# Designing a nanobody against a DUF1048 domain-containing protein

The target was a DUF1048 domain-containing protein from Actinomycetes.

Target sequence: MFVTDMIEQKKHFKRYKARKEQLPKPYRKVMDAVERYFWNFASAKGDSVLRLLDDTLDLMEQAAADSTAIRDIVGDDPVEFAEELMRNYPETLWIDKERERLTKTINGIAGDHDDRGPAAR

Starting nanobody, numbered sequentially along the chain: QVQLVESGGGSVQAGGSLRLSCAASGYTLFIYAMGWFRQAPGKEREGVAALNVDDGSTYYADSVKGRFTVSLDNAKNTVYLQMNSLKPEDTALYYCAATRVSIDDYLDPESYDYWGQGTQVTVSA

A model of the two together, with the target as the first chain:
């Protein structure tokens, strides 16, 4: 990571935090909980996480403007809510990168996945 | 992952001073707040001093106001606690902590995700 990339990411994160502080408290608390969940899965480089945070914050800002009840935003499964948001940014997740690496490594050793007598060929 | 390492603890007589340091390493780019906490034997961990990394706002427990100062050196990713006019009741294991998300109460241990191992401060009468 170059120094200029780090400077830009710090400025971006500062702007994100300032926007989040403007949320009404219940929505800010939900945003904080979801953000805390994202950080558990974030890769060492955080630029994709910043885009995920921006999009999630956009959603919370709109919900706050519409006075949408918290349960109506997150549904009955808050983990699934967070993970649906993360699916739009698979490069943010170290586990998805490792899943892909495992698959590619095994397929390389065994041949592609068609090599087991697969229909794809 | 953020790793926090405290240093600067020790033994002093009442009225003395100590300066604690907390060096942050690892993935430090997106930190929102850092703080100092302490735990005396048989007591709950309590907030001592904290700061917002972006604007430098500081927060202090009433028991330490005017005696302790928290500060940050961004270039070194290091937070400090200057402790002056130390009292025997300041004796505790002092922890550095950090979080990436926003906080309502900067002195609430439940608001912090990353913790150091602690450094002992002992103040004799």
């Amino acid at each position: 990571m170059f120094v200029t990339d780090m400077i830009e990411q710090k400025k971006h994160f500062k702007r994100y935090k300032a926007r989040k502080e403007q949320l009404p408290k219940p929505y800010r608390k939900v945003m904080d909980a979801v953000e805390r969940y994202f950080w558990n899965f974030a890769s060492a480089k955080g630029d994709s996480v910043l885009r995920l945070l921006d999009d999630t914050l956009d959603l919370m800002e709109q919900a706050a403007a519409d006075s949408t009840a918290i349960r109506d935003i997150v549904g009955d499964d808050p983990v699934e809510f967070a993970e649906e948001l993360m699916r739009n940014y698979p490069e943010t997740l170290w586990i998805d990168k490792e899943r892909e690496r495992l698959t590619k490594t095994i397929n390389g050793i065994a041949g592609d996945h068609d090599d087991r007598g697969p229909a794809a060929r | 992952q953020v790793q926090l390492v405290e240093s600067g603890g020790g033994s002093v007589q009442a009225g003395g001073s100590l300066r604690l340091s907390c060096a942050a390493s690892g993935y430090t780019l997106f930190i929102y707040a850092m703080g100092w906490f302490r735990q005396a034997p048989g007591k709950e961990r309590e907030g001592v001093a904290a700061l917002n990394v972006d604007d430098g706002s500081t927060y202090y427990a009433d028991s330490v106001k005017g005696r302790f100062t928290v500060s940050l050196d961004n270039a070194k990713n290091t937070v400090y606690l200057q402790m002056n006019s130390l009292k025997p009741e300041d004796t505790a294991l002092y922890y550095c902590a950090a979080t990436r998300v926003s906080i309502d109460d900067y002195l609430d241990p439940e608001s912090y995700d990353y913790w150091g191992q602690g450094t002992q401060v002992t103040v004799s009468a």

Every structure and outcome here was predicted by computation rather than measured.

## 1. p.Arg100Ala

We began in the binder's CDR3, where p.Arg100Ala left the predicted hold on the target looser than the starting design's. A long, positive side chain became a methyl group. Neither design docked convincingly, so we had no contacts to explain the difference, and the start remained the current lead.

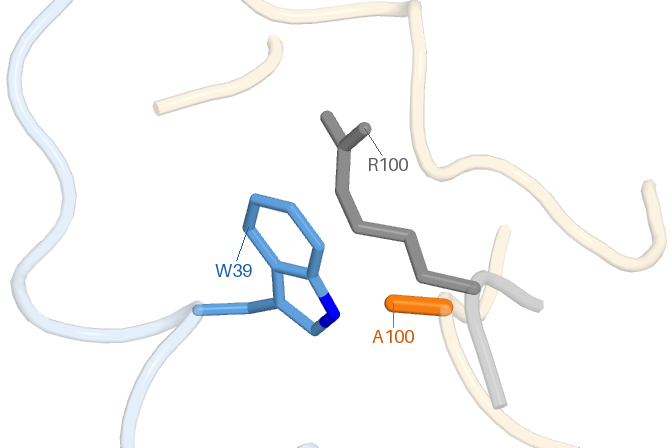
The p.Arg100Ala site near target Trp39, with the old side chain gray, the new one orange and target residues blue. Each close-up shows one of several predicted models, with close polar atoms joined by dashes; the discussion ignores those that don't recur across predictions.

## 2. p.Val101Thr/p.Ser102Asn

Applied to the current lead, p.Val101Thr/p.Ser102Asn disfavored predicted binding. These CDR3 mutations put a hydroxyl in place of a methyl and an amide in place of a hydroxyl. The binder's placement stayed uncertain, and neither was kept.

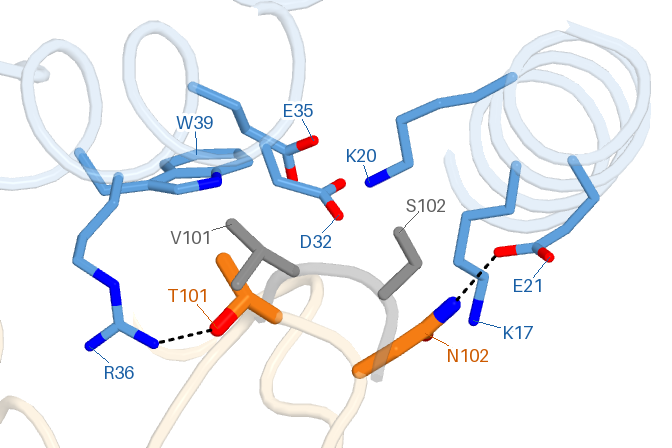
The p.Val101Thr/p.Ser102Asn sites with target Lys20, Asp32, Glu35 and Arg36.

## 3. p.Asp54Gly/p.Val101Leu

Variant p.Asp54Gly/p.Val101Leu came out with a loss in computed affinity. It removed a negative charge from CDR2 and enlarged a hydrophobic side chain in CDR3. Again there was no reliable complex to interpret, and the starting sequence stood.

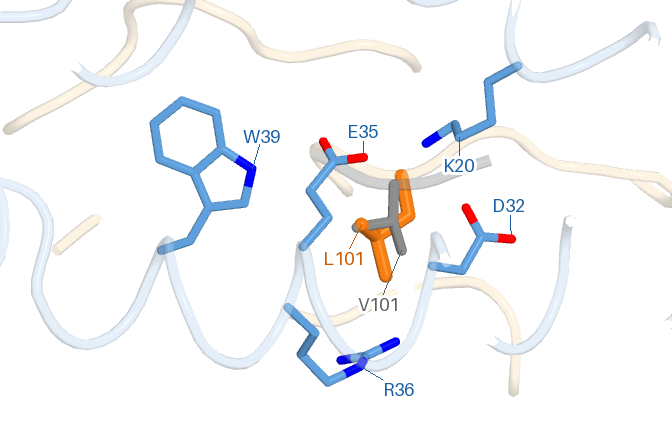
The p.Val101Leu site with target Asp32, Glu35, Arg36 and Trp39.

## 4. p.Phe30Tyr/p.Ser102Trp

Basically, p.Phe30Tyr/p.Ser102Trp pushed predicted binding downward. Adding a hydroxyl to a CDR1 ring and a bulky indole to CDR3 did not settle the binder onto the target, so the cause stayed hidden. Both were dropped.

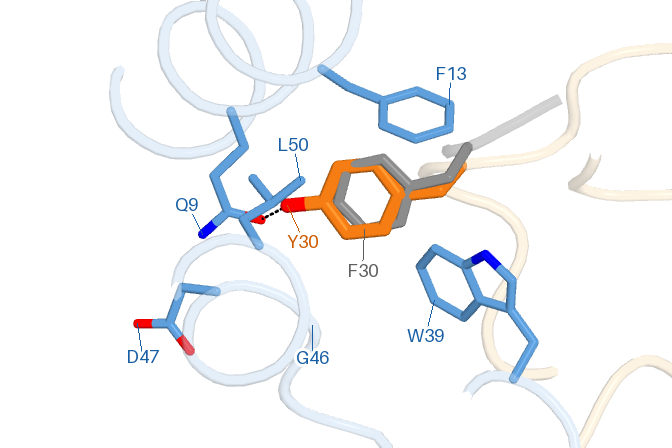
The p.Phe30Tyr site with target Gln9, Phe13, Trp39 and Leu50.

## 5. p.Leu29Gln/p.Arg100Phe

The pair p.Leu29Gln/p.Arg100Phe tightened the modelled grip and became the current lead. Now, for the first time, we had an interface to look at. In CDR1, Gln29 lay against target Met6 and Lys10 and hydrogen-bonded to target Gln9. In CDR3, Phe100 rested on target Trp39.

Both made chemical sense. Glutamine offers a short hydrocarbon stretch for packing and an amide for hydrogen bonding, while a phenyl ring is a natural partner for tryptophan. Because they arrived together, we could not divide the credit.

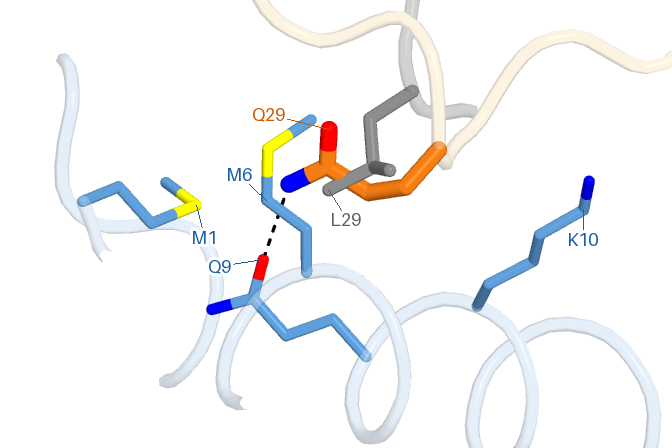
The p.Leu29Gln site with target Met6, Gln9 and Lys10.

## 6. p.Tyr32Val/p.Ser102Tyr

On that background, p.Tyr32Val/p.Ser102Tyr favored predicted binding, and both mutations were carried forward. In CDR1, Tyr32 had leaned on target Lys17, and the smaller Val32 touched target Phe13 as well. In CDR3, Ser102 gave up a hydrogen bond to target Lys20, and Tyr102 merely grazed that lysine and target Asp32.

Further along CDR3, Glu110 gained a backbone hydrogen bond to target Arg36, and Asp113 settled against the same arginine. The benefit may therefore have come from how the loops sat as a whole.

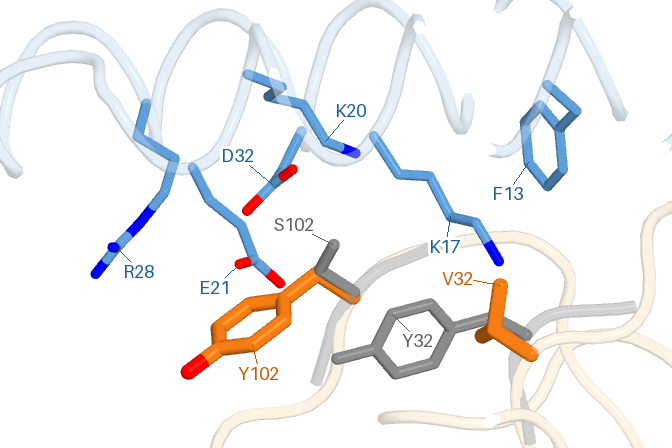
The p.Tyr32Val/p.Ser102Tyr sites with target Phe13, Lys17, Lys20 and Asp32.

## 7. p.Phe100Tyr/p.Glu110Thr

Variant p.Phe100Tyr/p.Glu110Thr showed a loss in predicted affinity and was set aside. The binder's Tyr100 still met target Trp39, as phenylalanine had, but Thr110 lacked the backbone hydrogen bond to target Arg36. Binder Tyr27 picked up packing and a hydrogen bond to the backbone of target Ser43, evidently without compensating. Either the added ring hydroxyl or a shift around position 110 could have been responsible.

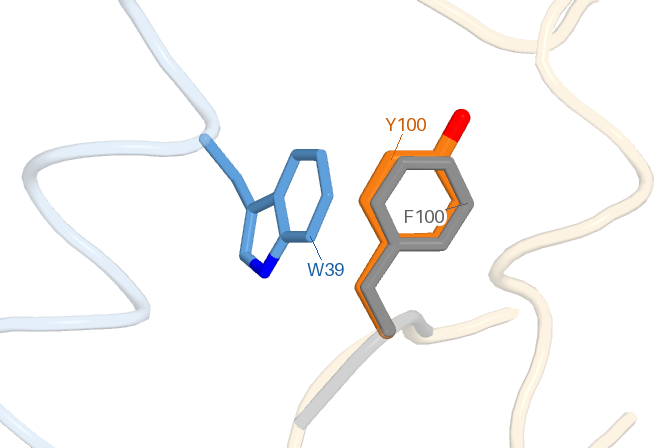
The p.Phe100Tyr site with target Trp39.

## 8. p.Gln29Asp

The single mutation p.Gln29Asp drove computed binding sharply downward, so glutamine stayed. The binder's Gln29 had touched target Met6 and hydrogen-bonded to target Gln9, whereas Asp29 only lay against target Lys10. Aspartate is shorter, charged and unable to donate a side-chain hydrogen bond, which plausibly made it a poor substitute even beside a lysine.

The effect spread. Binder Phe30 left target Gln9, and the hydrogen bonds from binder Gln1 to the target's Ala42 backbone and from binder Glu110 to target Arg36 disappeared. New contacts from binder Tyr27 to target Ser43 and binder Tyr102 to target Glu21 did not make up for them.

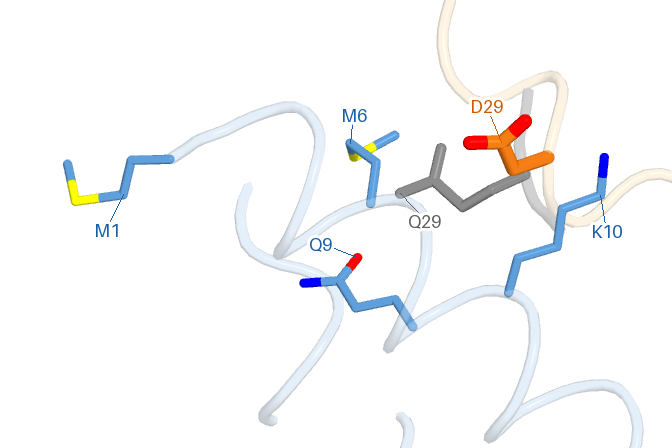
The p.Gln29Asp site with target Met6, Gln9 and Lys10.

## 9. p.Asp113Gly/p.Tyr114Ser

At the end of CDR3, p.Asp113Gly/p.Tyr114Ser loosened the predicted hold, and the current lead was unchanged. Asp113 had formed a salt bridge with target Arg36, while Tyr114 had only brushed target Trp39 and Asn40. Neither small replacement kept a stable contact, and binder Gln1 lost its bond to the target's Ala42 backbone. The missing charge pair was a likely contributor, although glycine may also have made the loop more flexible.

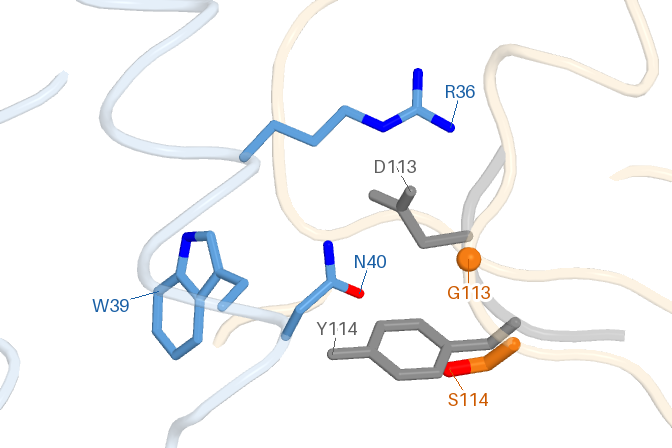
The p.Asp113Gly/p.Tyr114Ser sites with target Arg36, Trp39 and Asn40.

## 10. p.Tyr27Glu/p.Gln29Lys

Applied to the current lead, p.Tyr27Glu/p.Gln29Lys strongly disfavored modelled binding and was discarded. In CDR1, Tyr27 had covered target Met1 and Ala44, but Glu27 reached only the alanine. Lys29 still hydrogen-bonded to target Gln9, yet lost target Met6. Binder Phe30 also left that glutamine, and binder Gln1 lost its bonds to the backbone of target Trp39 and Ala42.

Notice that keeping the hydrogen bond at position 29 was not enough. Charged side chains may have been ill suited to these methionine-lined patches.

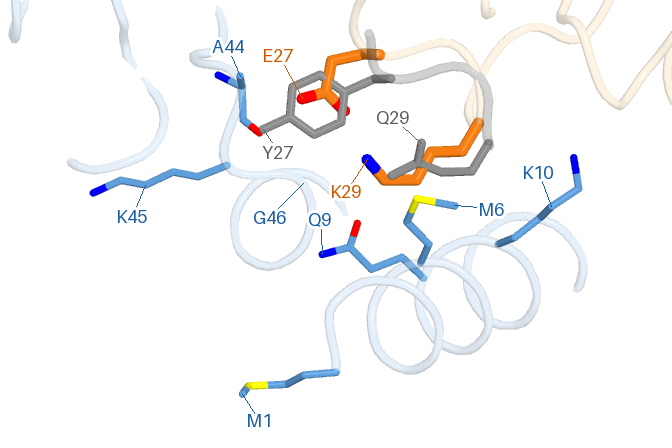
The p.Tyr27Glu/p.Gln29Lys sites with target Met1, Met6, Gln9 and Ala44.

## 11. p.Thr28Met/p.Tyr114Leu

Variant p.Thr28Met/p.Tyr114Leu registered a large loss in predicted affinity and went no further. The direct contacts explained little. In CDR1, Met28 skimmed target Met6 just as threonine had, and in CDR3, Leu114 gave up only a faint touch on target Trp39 and Asn40.

Elsewhere, binder Tyr27 gained contacts with target Trp39 and Ser43, while binder Gln1 lost its bonds to the target's Trp39 and Ala42 backbone and binder Glu110 its bond to target Arg36. One of the replaced residues may have been holding its neighbors in position.

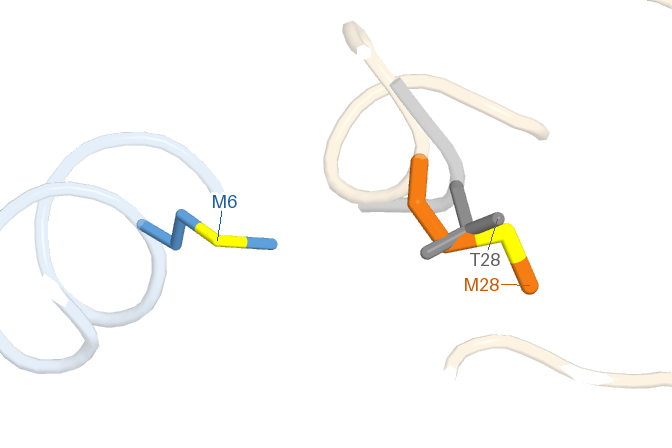
The p.Thr28Met site with target Met6.

## 12. p.Gln29Gly/p.Glu110Thr

Put simply, p.Gln29Gly/p.Glu110Thr pushed predicted binding far downward, and we stayed with the current lead. Binder Gln29 had engaged target Met6 and Gln9, and binder Glu110 target Arg36, but now no dependable complex emerged. Thr110 had been compatible with docking in variant 7, which pointed tentatively to the missing side chain at position 29.

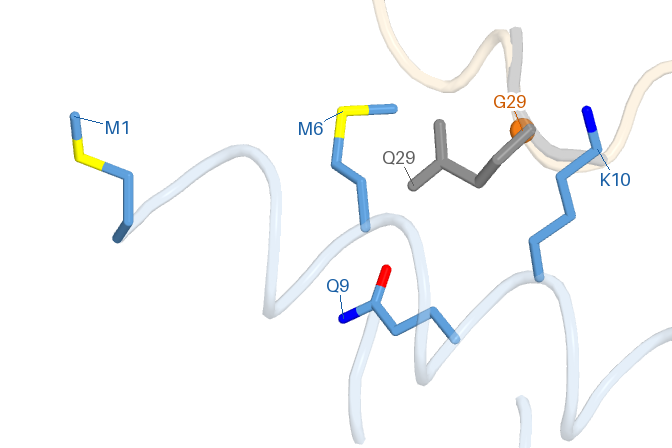
The p.Gln29Gly site with target Met6, Gln9 and Lys10.

## 13. p.Gln29Leu/p.Asp113Met

The combination p.Gln29Leu/p.Asp113Met left the computed grip looser and was not adopted. The binder's restored Leu29 sat against target Met6 and Lys10 but could not hydrogen-bond to target Gln9. Binder Met113 lay along target Arg36 and Trp39 without a salt bridge, and binder Tyr112 gained a backbone hydrogen bond to that arginine. Extra hydrophobic contact apparently did not repay the polar interactions given up.

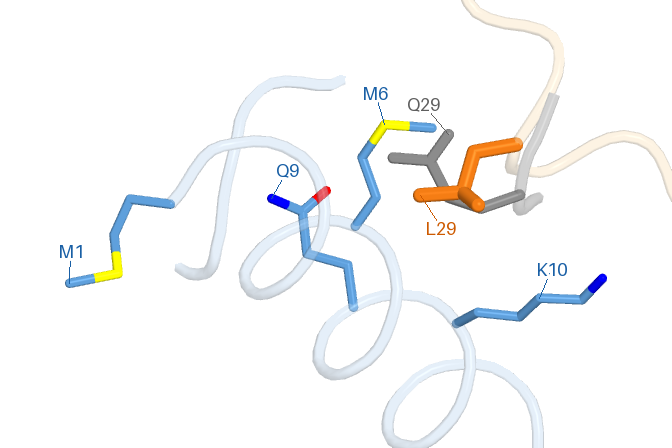
The p.Gln29Leu site with target Met6, Gln9 and Lys10.

## 14. p.Phe100Ser/p.Asp113Ser

Introduced into CDR3, p.Phe100Ser/p.Asp113Ser heavily disfavored predicted binding, so neither serine was kept. Ser100 still touched target Trp39, though serine has far less surface to offer than a ring. Ser113 lost the salt bridge and scarcely reached target Arg36, and binder Gln1 again lost its bond to the target's Ala42 backbone. Weakening both footholds on this target helix probably added up.

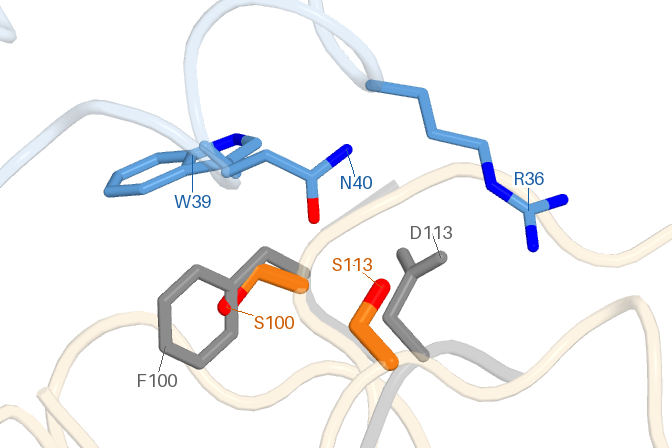
The p.Phe100Ser/p.Asp113Ser sites with target Arg36, Trp39 and Asn40.

## 15. p.Tyr102Gln

Variant p.Tyr102Gln brought a gain in predicted affinity and became the current lead. The binder's tyrosine had made only glancing contact with target Lys20 and Asp32. Gln102 rested against target Lys17 and Lys20 and hydrogen-bonded to Lys20 and Glu21. An amide can both accept from lysine and donate to glutamate, which probably suited this mixed-charge surface.

Meanwhile, binder Asp104 formed a salt bridge with target Arg28, and binder Gln1 settled against target Ser43 and Ala44. Binder Glu110 lost its bond to target Arg36, so that contact was evidently dispensable.

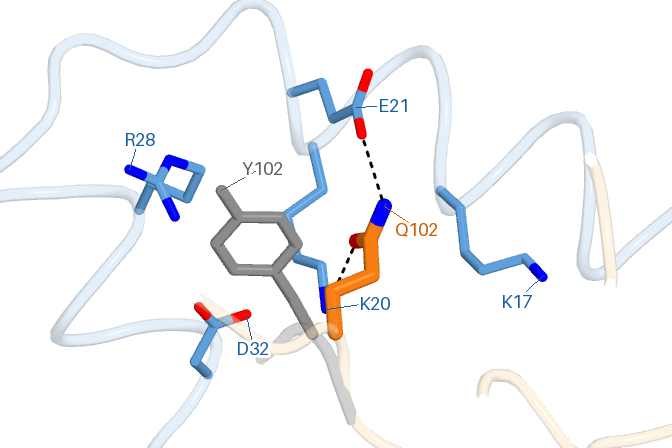
The p.Tyr102Gln site with target Lys17, Lys20, Glu21 and Asp32.

## 16. p.Val32Thr/p.Glu110Gln

In short, p.Val32Thr/p.Glu110Gln pushed modelled binding upward, and the pair was carried forward. Binder Val32 had pressed on target Phe13 and Lys17. Threonine, similar in shape but bearing a hydroxyl, hydrogen-bonded to Lys17 instead. Binder position 110 only brushed target Arg36, before and after. The new hydrogen bond was the visible explanation, but removing the charge at 110 may have helped too.

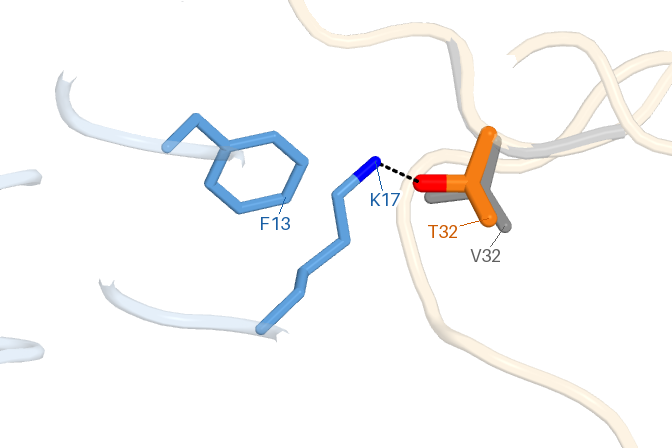
The p.Val32Thr site with target Phe13 and Lys17.

## 17. p.Gln29Met/p.Phe100Ile

The pair p.Gln29Met/p.Phe100Ile left the predicted hold much looser, and the current lead stood. Binder Gln29 had engaged target Met6, Gln9 and Lys10, and binder Phe100 target Trp39. With methionine and isoleucine, the binder no longer docked credibly. Hydrophobic bulk apparently could not replace the amide and the ring together.

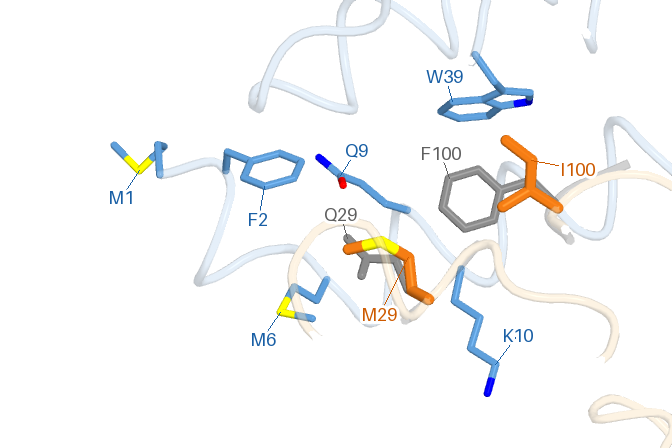
The p.Gln29Met/p.Phe100Ile sites with target Met6, Gln9, Lys10 and Trp39.

## The resulting design

The best design overall was variant 16, p.Leu29Gln/p.Tyr32Thr/p.Arg100Phe/p.Ser102Gln/p.Glu110Gln relative to the start. It was predicted to bind far better than the starting nanobody, through a confidently modelled interface.

Final sequence: QVQLVESGGGSVQAGGSLRLSCAASGYTQFITAMGWFRQAPGKEREGVAALNVDDGSTYYADSVKGRFTVSLDNAKNTVYLQMNSLKPEDTALYYCAATFVQIDDYLDPQSYDYWGQGTQVTVSA

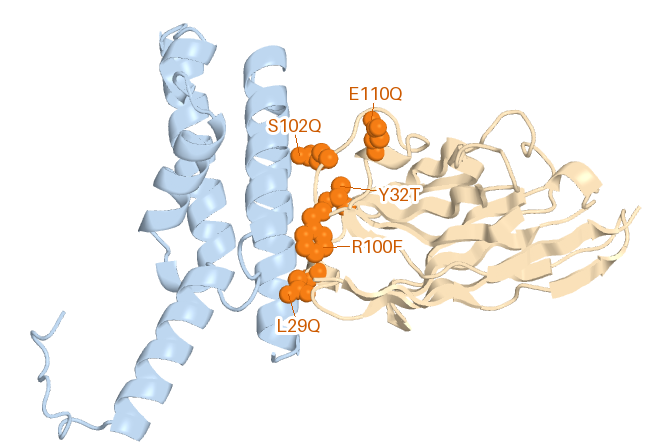
The whole final complex, with the target pale blue, the binder pale orange and side chains that differ from the start as orange spheres.

## What the predictions favored

Around target Trp39 and the neighboring hydrophobic surface, the predictions favored aromatic rings. Binder Phe100 met Trp39, binder Phe30 lay among target Gln9, Phe13, Trp39, Ala44 and Leu50, and binder Tyr27 covered target Met1, Ala44 and Lys45.

Along the target's polar helical faces, they favored neutral hydrogen-bonding side chains: binder Gln29 for target Gln9, Thr32 for target Lys17, and Gln102 for target Lys20 and Glu21. The two glutamines had the clearest support, each from a single mutation.

Acidic binder residues answered the target's positive charges, with Asp54 pairing with Lys17, Asp104 finally with Lys29, and Asp113 with Arg36. Binder Val101 nestled against target Asp32, Glu35 and Arg36, and binder Ser111 made a backbone hydrogen bond to that arginine. The framework's Gln1 bonded to the backbone of target Trp39, Ala42 and Ala44.

The predictions argued against charge at binder positions 27 and 29, against removing the amide at 29 or the acid at 113, and against replacing Phe100 or Tyr114, although most of that evidence came from paired mutations. They favored well-matched contacts over bulk, with the binder's N-terminus left undisturbed against the target.